Scientist: An exposed strand edge offers backbone hydrogen bonds to almost any partner, so how does a binder match the particular aromatic, greasy and charged side chains around one? The target is Immunity protein 50 of a polymorphic toxin system, from Streptomyces fumanus.

Its sequence is: MSVSDWTHILRHGGLTDLYEDPPAPDLCQIFYAHIDERGDSVTLGFSTNSLPTTVPLEWQEQEYNTVEFFLTFSEIADLQVTDWGPSCAQQIDVARGDDERFDVRLGSTQRGISFTSPSVELTRRRAYLAAHTE

The starting design, an 86-residue minibinder, is: GLDFDNKDFSISISQKGGDLYVLVAYKDDDGVKGAYFKISKNGDITPQSSDNFNDLFLFPFDDFDFEDLFKDDFYRDIFKRIFFNQ

This is the structural model for those sequences.
């Protein structure tokens, strides 16, 4: 996966609403996947400790150290879900394909989630304080 | 893929603490039915209750009529396809 393809997809999806430069892939952890068979969509949720450069109004009164952002891919094709397990969320591979579709793969070539989509949109964002000293 | 003869279904997977929390749902004439369970790091599968649901998923717990994961062939088939590739 190239960092430029990652950054392009995040900018195309609208993450520049929060970050002038989207967080690099190694600063983001995928923790959530929603597959809607009827709507032909997949929503992926990512967490990062990178603080936004453009702070939404609803977060300005809130103490937080973690940002979650959710990207929804619509009109998906070639959806494969194989042996999804805790280890599959370790690797994220997103790229711009030859047919002007995004190629998305989570996990390995044999385990995880893969699909293509012509579109991506930031559909949800959350911020919170991760509790490790409470 | 996941094709169950035009059933309107969704699958949500949320990872917390190395465990997977899974919500499988579909809509029928009586409302939105769901199965909610955890898969631990060891592979143990445990039915789950409402605790922390709203932190794990993007949907309110009360939107669903929850059912036993293994009492319906629909949930059993989805579970086998996603987690065991069988």

Colleague: The binder's first strand pairs with that edge, while nearby loops and a helix meet the surrounding surface. Every structure and binding effect here is computed rather than measured. Each round is compared with the working design, the best so far.

Scientist: Would I regret ordering D55P, F57Y and L58Y together?

Colleague: Probably; predicted binding gets far worse. In the original binder loop, D55 makes a backbone hydrogen bond to target R126, F57 grazes the surface, and L58 rests against target Y32, F70 and R124. The variant has no reliable pose, so no swap can be singled out.

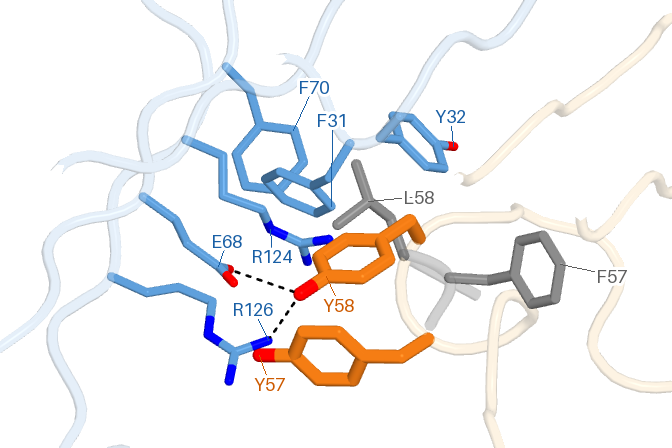
Binder L58Y and F57Y near target Y32, F70 and R126, with old side chains gray, new ones orange and target residues blue. The close-ups each come from a single predicted structure, whose polar contacts are dashed; the text follows the consensus of the predictions, so the two can differ.

Scientist: If Q15N were made, would binding suffer?

Colleague: Yes, it is predicted to suffer. Binder Q15, on the first strand, pairs with the backbone of target F31 and lies against that residue. Asparagine keeps the amide but is one carbon shorter. Reach may matter, though there is no dependable pose to confirm it.

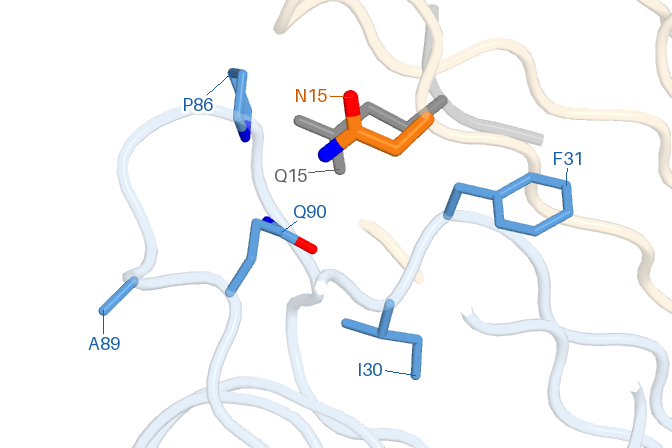
Binder Q15N beside target F31, P86 and A89.

Scientist: Weaker or stronger: the binder with D3T and L58P?

Colleague: Weaker, by prediction. Binder D3 has no lasting target contact, whereas L58 sits against target Y32, F70 and R124. The variant cannot be placed confidently, which leaves the cause open between these loop swaps.

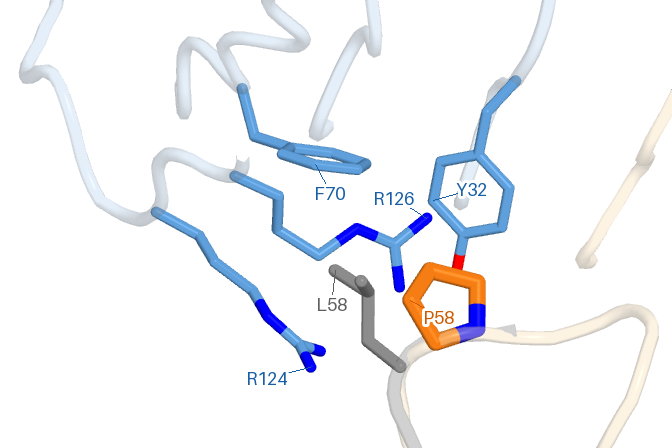
Binder L58P near target Y32, F70 and R124.

Scientist: Rank K7L, S12D and I39K together against the working design.

Colleague: The working design is predicted to bind more strongly. Binder S12, on the first strand, touches target Y32 and hydrogen-bonds to target H34. Binder K7, in a loop, and I39, on the third strand, make no steady contact. With the new pose uncertain, the result speaks only to the combination.

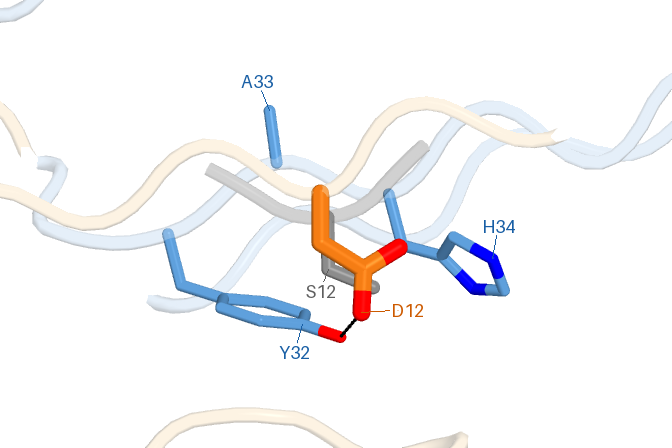
Binder S12D beside target Y32, A33 and H34.

Scientist: Tell me whether the variant with F9L, L20S and L69P gains or loses affinity.

Colleague: It gains predicted affinity and becomes the working design. On the binder's second strand, L20 lies against target G85 and P86; serine keeps the latter contact and hydrogen-bonds to target W84. Binder L9 retains the backbone pairing with target E37 without phenylalanine's packing, and loop position 69 stays off the interface. Binder Q15 now reaches target A89, and binder I39 meets target W84. A small polar residue at 20 may let this region settle closer, but the swaps aren't separated.

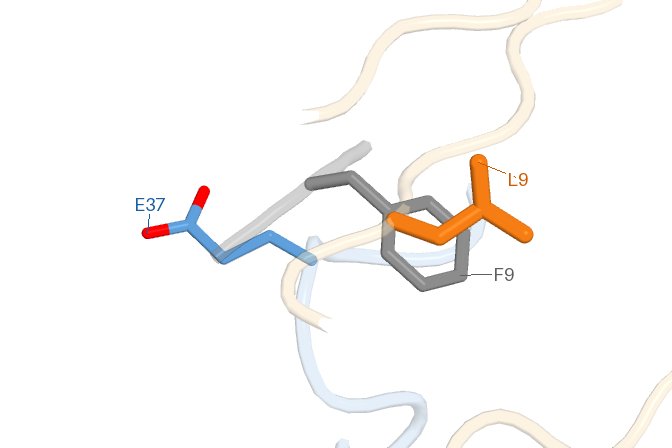
Binder F9L beside target E37.

Scientist: Does the variant with L9F, Q15H and L56F bind less well than the working design?

Colleague: Yes, far less well in the prediction. Histidine keeps the pairing with target F31 but loses glutamine's hydrogen bond to the backbone of target P86. Binder F9 loses the pairing with target E37, and binder S20 its bond to target W84. Loop position 56 only brushes target Y32 either way. The missing hydrogen bonds plausibly contribute.

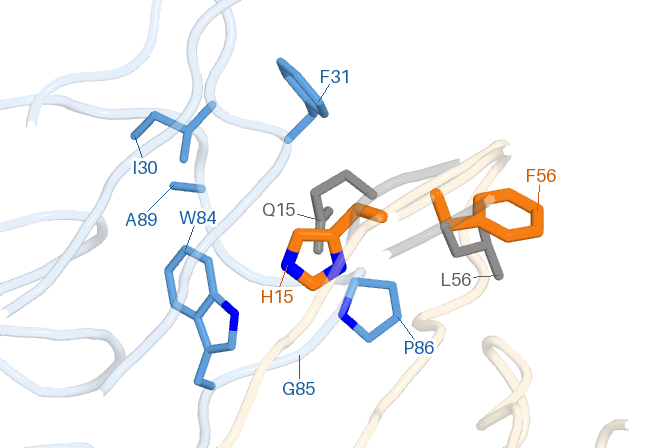
Binder Q15H and L56F, with target F31, W84 and P86.

Scientist: Is K7L alone something I'd regret ordering?

Colleague: Not really; predicted binding is about unchanged, and the swap isn't kept. Lysine skims target E37 and R38, and leucine skims only the former, so this loop side chain seems to contribute little.

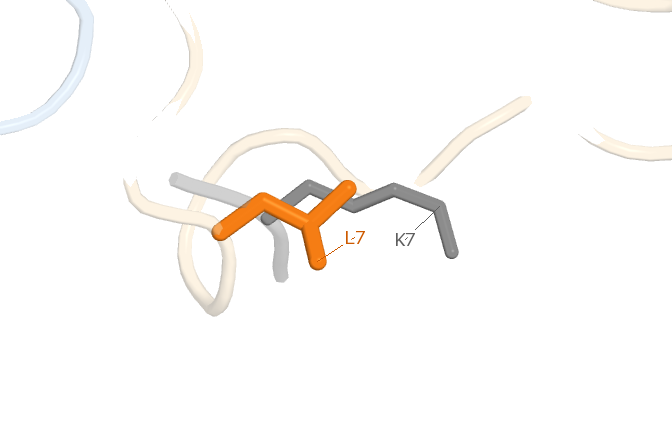
Binder K7L, with no target residue near enough to draw.

Scientist: Would binding suffer with Q15Y, L58V and F59Y?

Colleague: Yes, it is expected to. Binder V58 keeps leucine's contacts, and Y59 still meets target H34. Tyrosine at binder 15 gives up target P86 and A89, while binder S20 loses its bond to target W84. A rigid ring may fit poorly where a flexible amide reaches, though the loop swaps could also cost something.

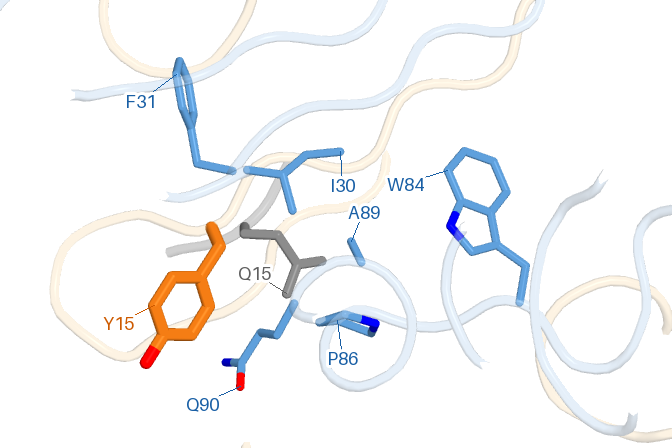
Binder Q15Y near target F31, P86 and A89.

Scientist: Weaker or stronger with L9F, Q15S and L58P?

Colleague: Weaker, as modelled. Binder F9 adds packing against target E37, and binder P58 still touches target Y32 and F70. Serine at binder 15 keeps only the backbone pairing, apparently too short to reach target P86 and A89.

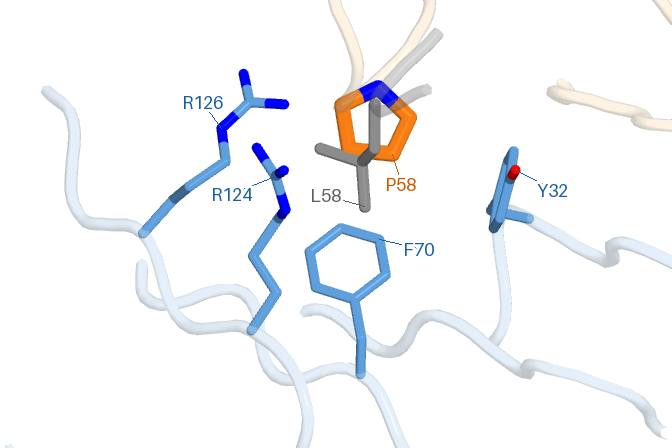
Binder L58P near target Y32, F70 and R124, with the old binder laid onto the new pose.

Scientist: Which binds more strongly, the working design or S10T with Q15S?

Colleague: The working design, according to the prediction. Threonine adds packing between the first strand and target H34, but binder S15 again lacks the bond to target P86, and binder S20 lets go of target W84 and P86. That suggests glutamine helps organize this corner.

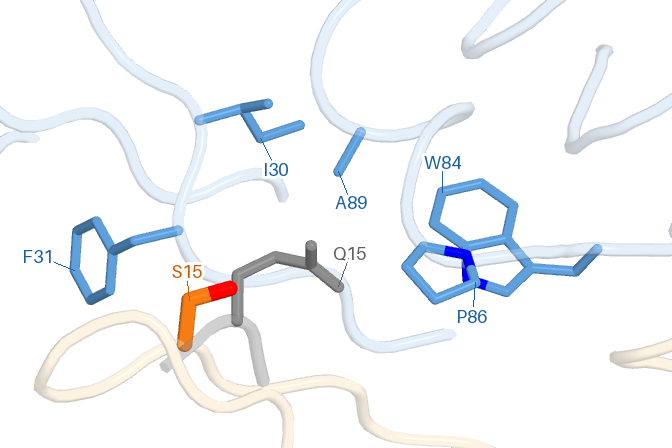
Binder Q15S near target F31, W84 and P86.

Scientist: Does F57M gain or lose affinity?

Colleague: Neither; computed affinity is about the same, so phenylalanine stays. Ring and flexible thioether alike merely graze target Y32 from this binder loop.

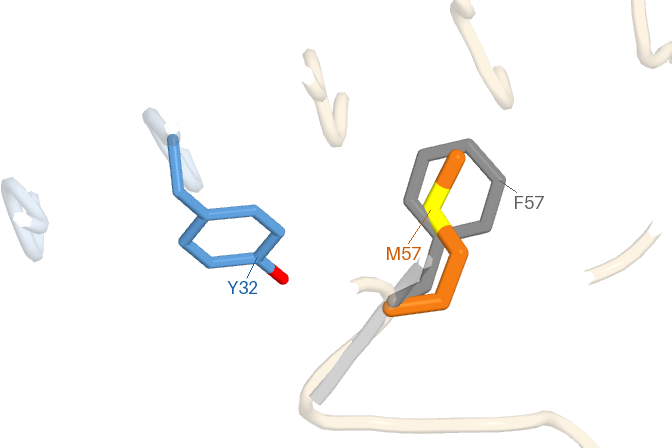
Binder F57M beside target Y32.

Scientist: Does the variant with I13V, F59N and R81K bind less well?

Colleague: Yes, it is predicted to bind less well. Binder V13 preserves the strand pairing with target A33 and the contact with target W84. Binder K81, in the helix, loses only a glancing touch on target V81. Asparagine at binder 59 abandons target H34, so losing the ring is a plausible cost, though not an isolated one.

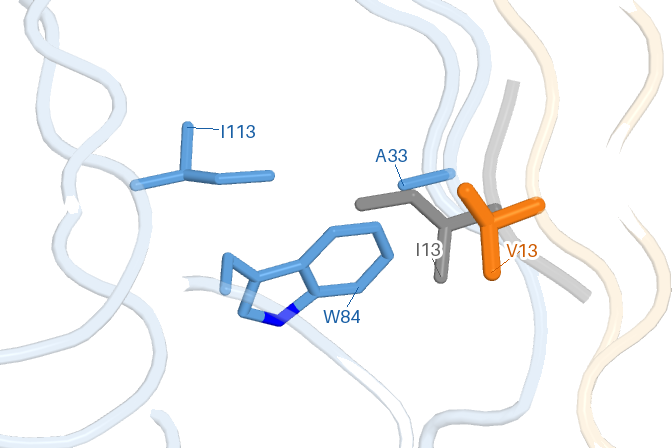
Binder I13V near target A33, W84 and I113.

Scientist: Would I regret ordering F83Y with N85Q?

Colleague: Probably; modelled binding is far worse. Binder helix position 83 shifts from target W84 to G85, and binder loop position 85 from target T82 to D83. Binder Q15 also loses target P86 and A89. The added hydroxyl or the longer amide may unsettle the fit along this target loop.

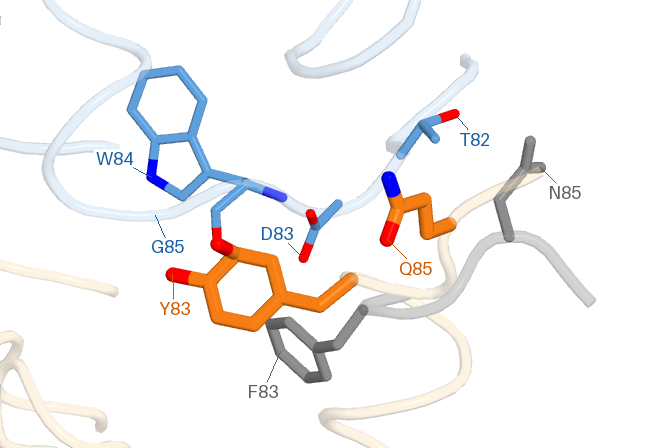
Binder F83Y and N85Q near target T82, D83, W84 and G85.

Scientist: If F4L and I11F were made, would binding suffer?

Colleague: Yes, predicted binding suffers. Binder F4, in a loop, covers the hydrophobic target residues I35 and L79, and the smaller leucine loses both. Binder F11 keeps the strand pairing with target I35 and adds a backbone bond to target H34. Lost hydrophobic cover or extra bulk on the strand could be responsible.

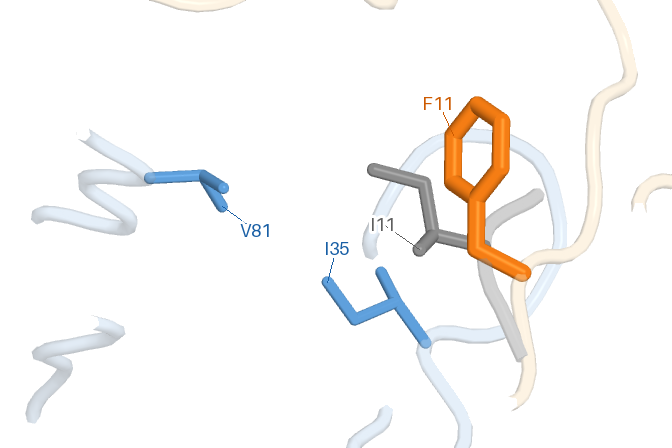
Binder I11F near target I35 and V81.

Scientist: Weaker or stronger with F84M?

Colleague: Neither, by prediction, and it isn't carried forward. This binder helix residue goes from brushing target D83 to no lasting contact, so there seems little to lose.

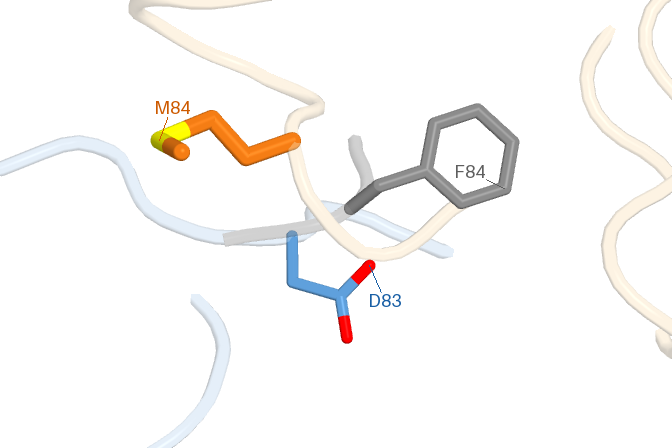
Binder F84M beside target D83.

Scientist: Rank S10I with S12D against the working design.

Colleague: The variant is predicted to be stronger, and both swaps are kept. Binder position 10 stays in light contact with the target strand. Where binder S12 bonds only to target H34, aspartate hydrogen-bonds to both target Y32 and H34 and nestles against them. A carboxylate can accept bonds from both side chains, making S12D the likelier contributor, although neither swap is tested alone.

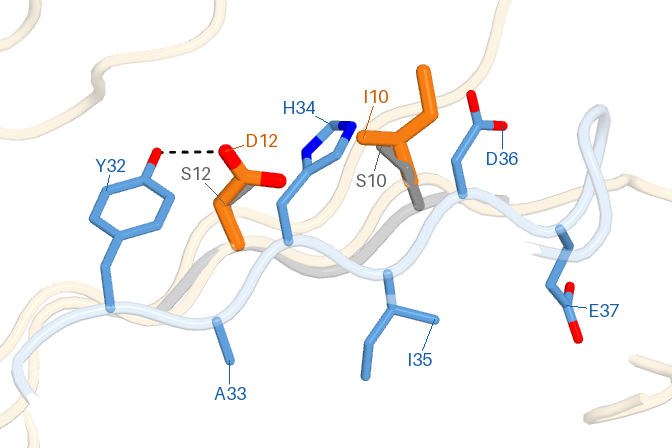
Binder S12D and S10I near target Y32, H34, I35 and D36.

Scientist: Tell me whether I10S with F59M gains or loses affinity.

Colleague: It loses predicted affinity. Binder F59 now lies against target Y32, H34 and T43, whereas methionine hardly reaches the histidine. Binder position 10 remains peripheral. The broad ring probably fills this patch better, but the return to serine may matter too.

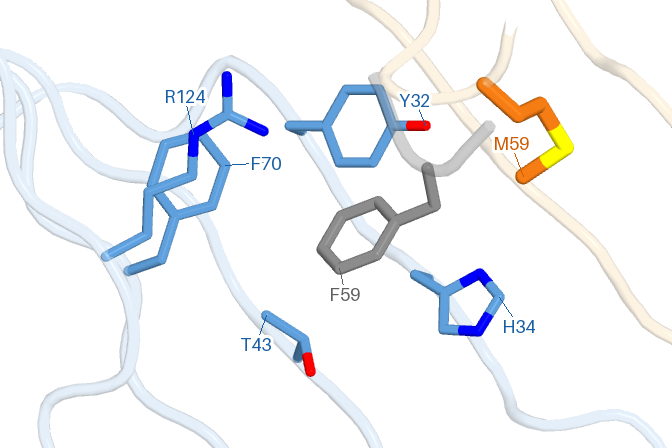
Binder F59M near target Y32, H34 and T43.

Scientist: Does the variant with L56I, L58P and F83L bind less well?

Colleague: No, about as well in the prediction, so the working design stands. Binder I56 drifts out of contact, P58 keeps only packing against target Y32, and binder L83 scarcely meets target W84. New contacts may compensate: binder Q15 bonds to target W84, and binder F59 reaches target R124. Proline at 58 is evidently tolerable in this setting.

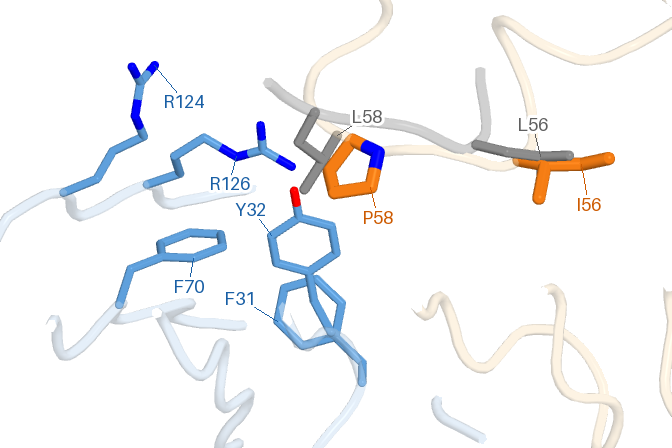
Binder L58P and L56I near target Y32, F70 and R124.

Scientist: Is I39K alone something I'd regret ordering?

Colleague: No, it improves predicted binding and is kept. Isoleucine rests on target W84 and P86. Lysine instead forms a salt bridge with target D83, hydrogen-bonds to the backbone of target W84 and lies along target G85. Its long chain and charged tip seem to suit this loop despite the like charge of target R111 nearby. The earlier loss with K7L, S12D and I39K shows how a swap can fare differently in another combination and background.

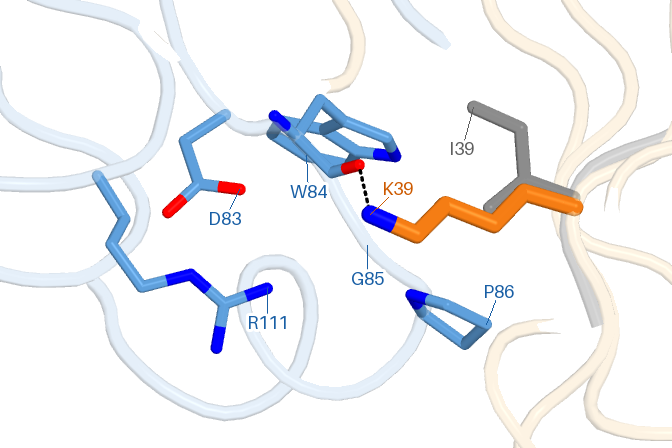
Binder I39K near target D83, W84, G85 and R111.

Scientist: Which design comes out best overall?

Colleague: The one carrying F9L, S10I, S12D, L20S, I39K and L69P. It has a confidently modelled interface and far better predicted binding than the start.

Its sequence is: GLDFDNKDLIIDISQKGGDSYVLVAYKDDDGVKGAYFKKSKNGDITPQSSDNFNDLFLFPFDDFDFEDPFKDDFYRDIFKRIFFNQ

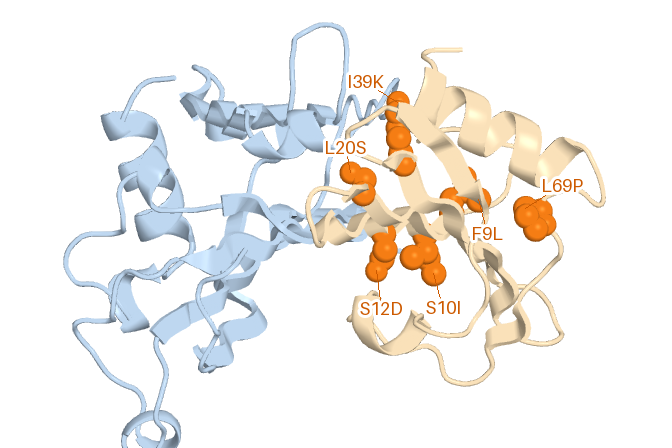
The final complex, with the target pale blue, the binder pale orange and side chains that differ from the start as orange spheres.

Scientist: So what does this target want from a binder?

Colleague: The predictions favor backbone pairing of binder positions 9, 11, 13 and 15 with target E37, I35, A33 and F31. Along that strand they favor aspartate at 12 for target Y32 and H34, and glutamine at 15 to reach target W84 and P86. That same target loop suits a small hydroxyl at binder 20 and lysine at binder 39, the only gain isolated to one swap. Phenylalanine at binder 59 covers the target's aromatic patch, helped by binder L58, while binder I82 holds the helix against target V81, D83 and W84.

They argue against shortening binder Q15 or giving it a ring. Replacing binder F59 also looks risky, as do F83Y with N85Q, F4L with I11F, and D55P with F57Y and L58Y, though all that evidence comes from combined swaps. The swaps tried alone at binder 7, 57 and 84 make little predicted difference.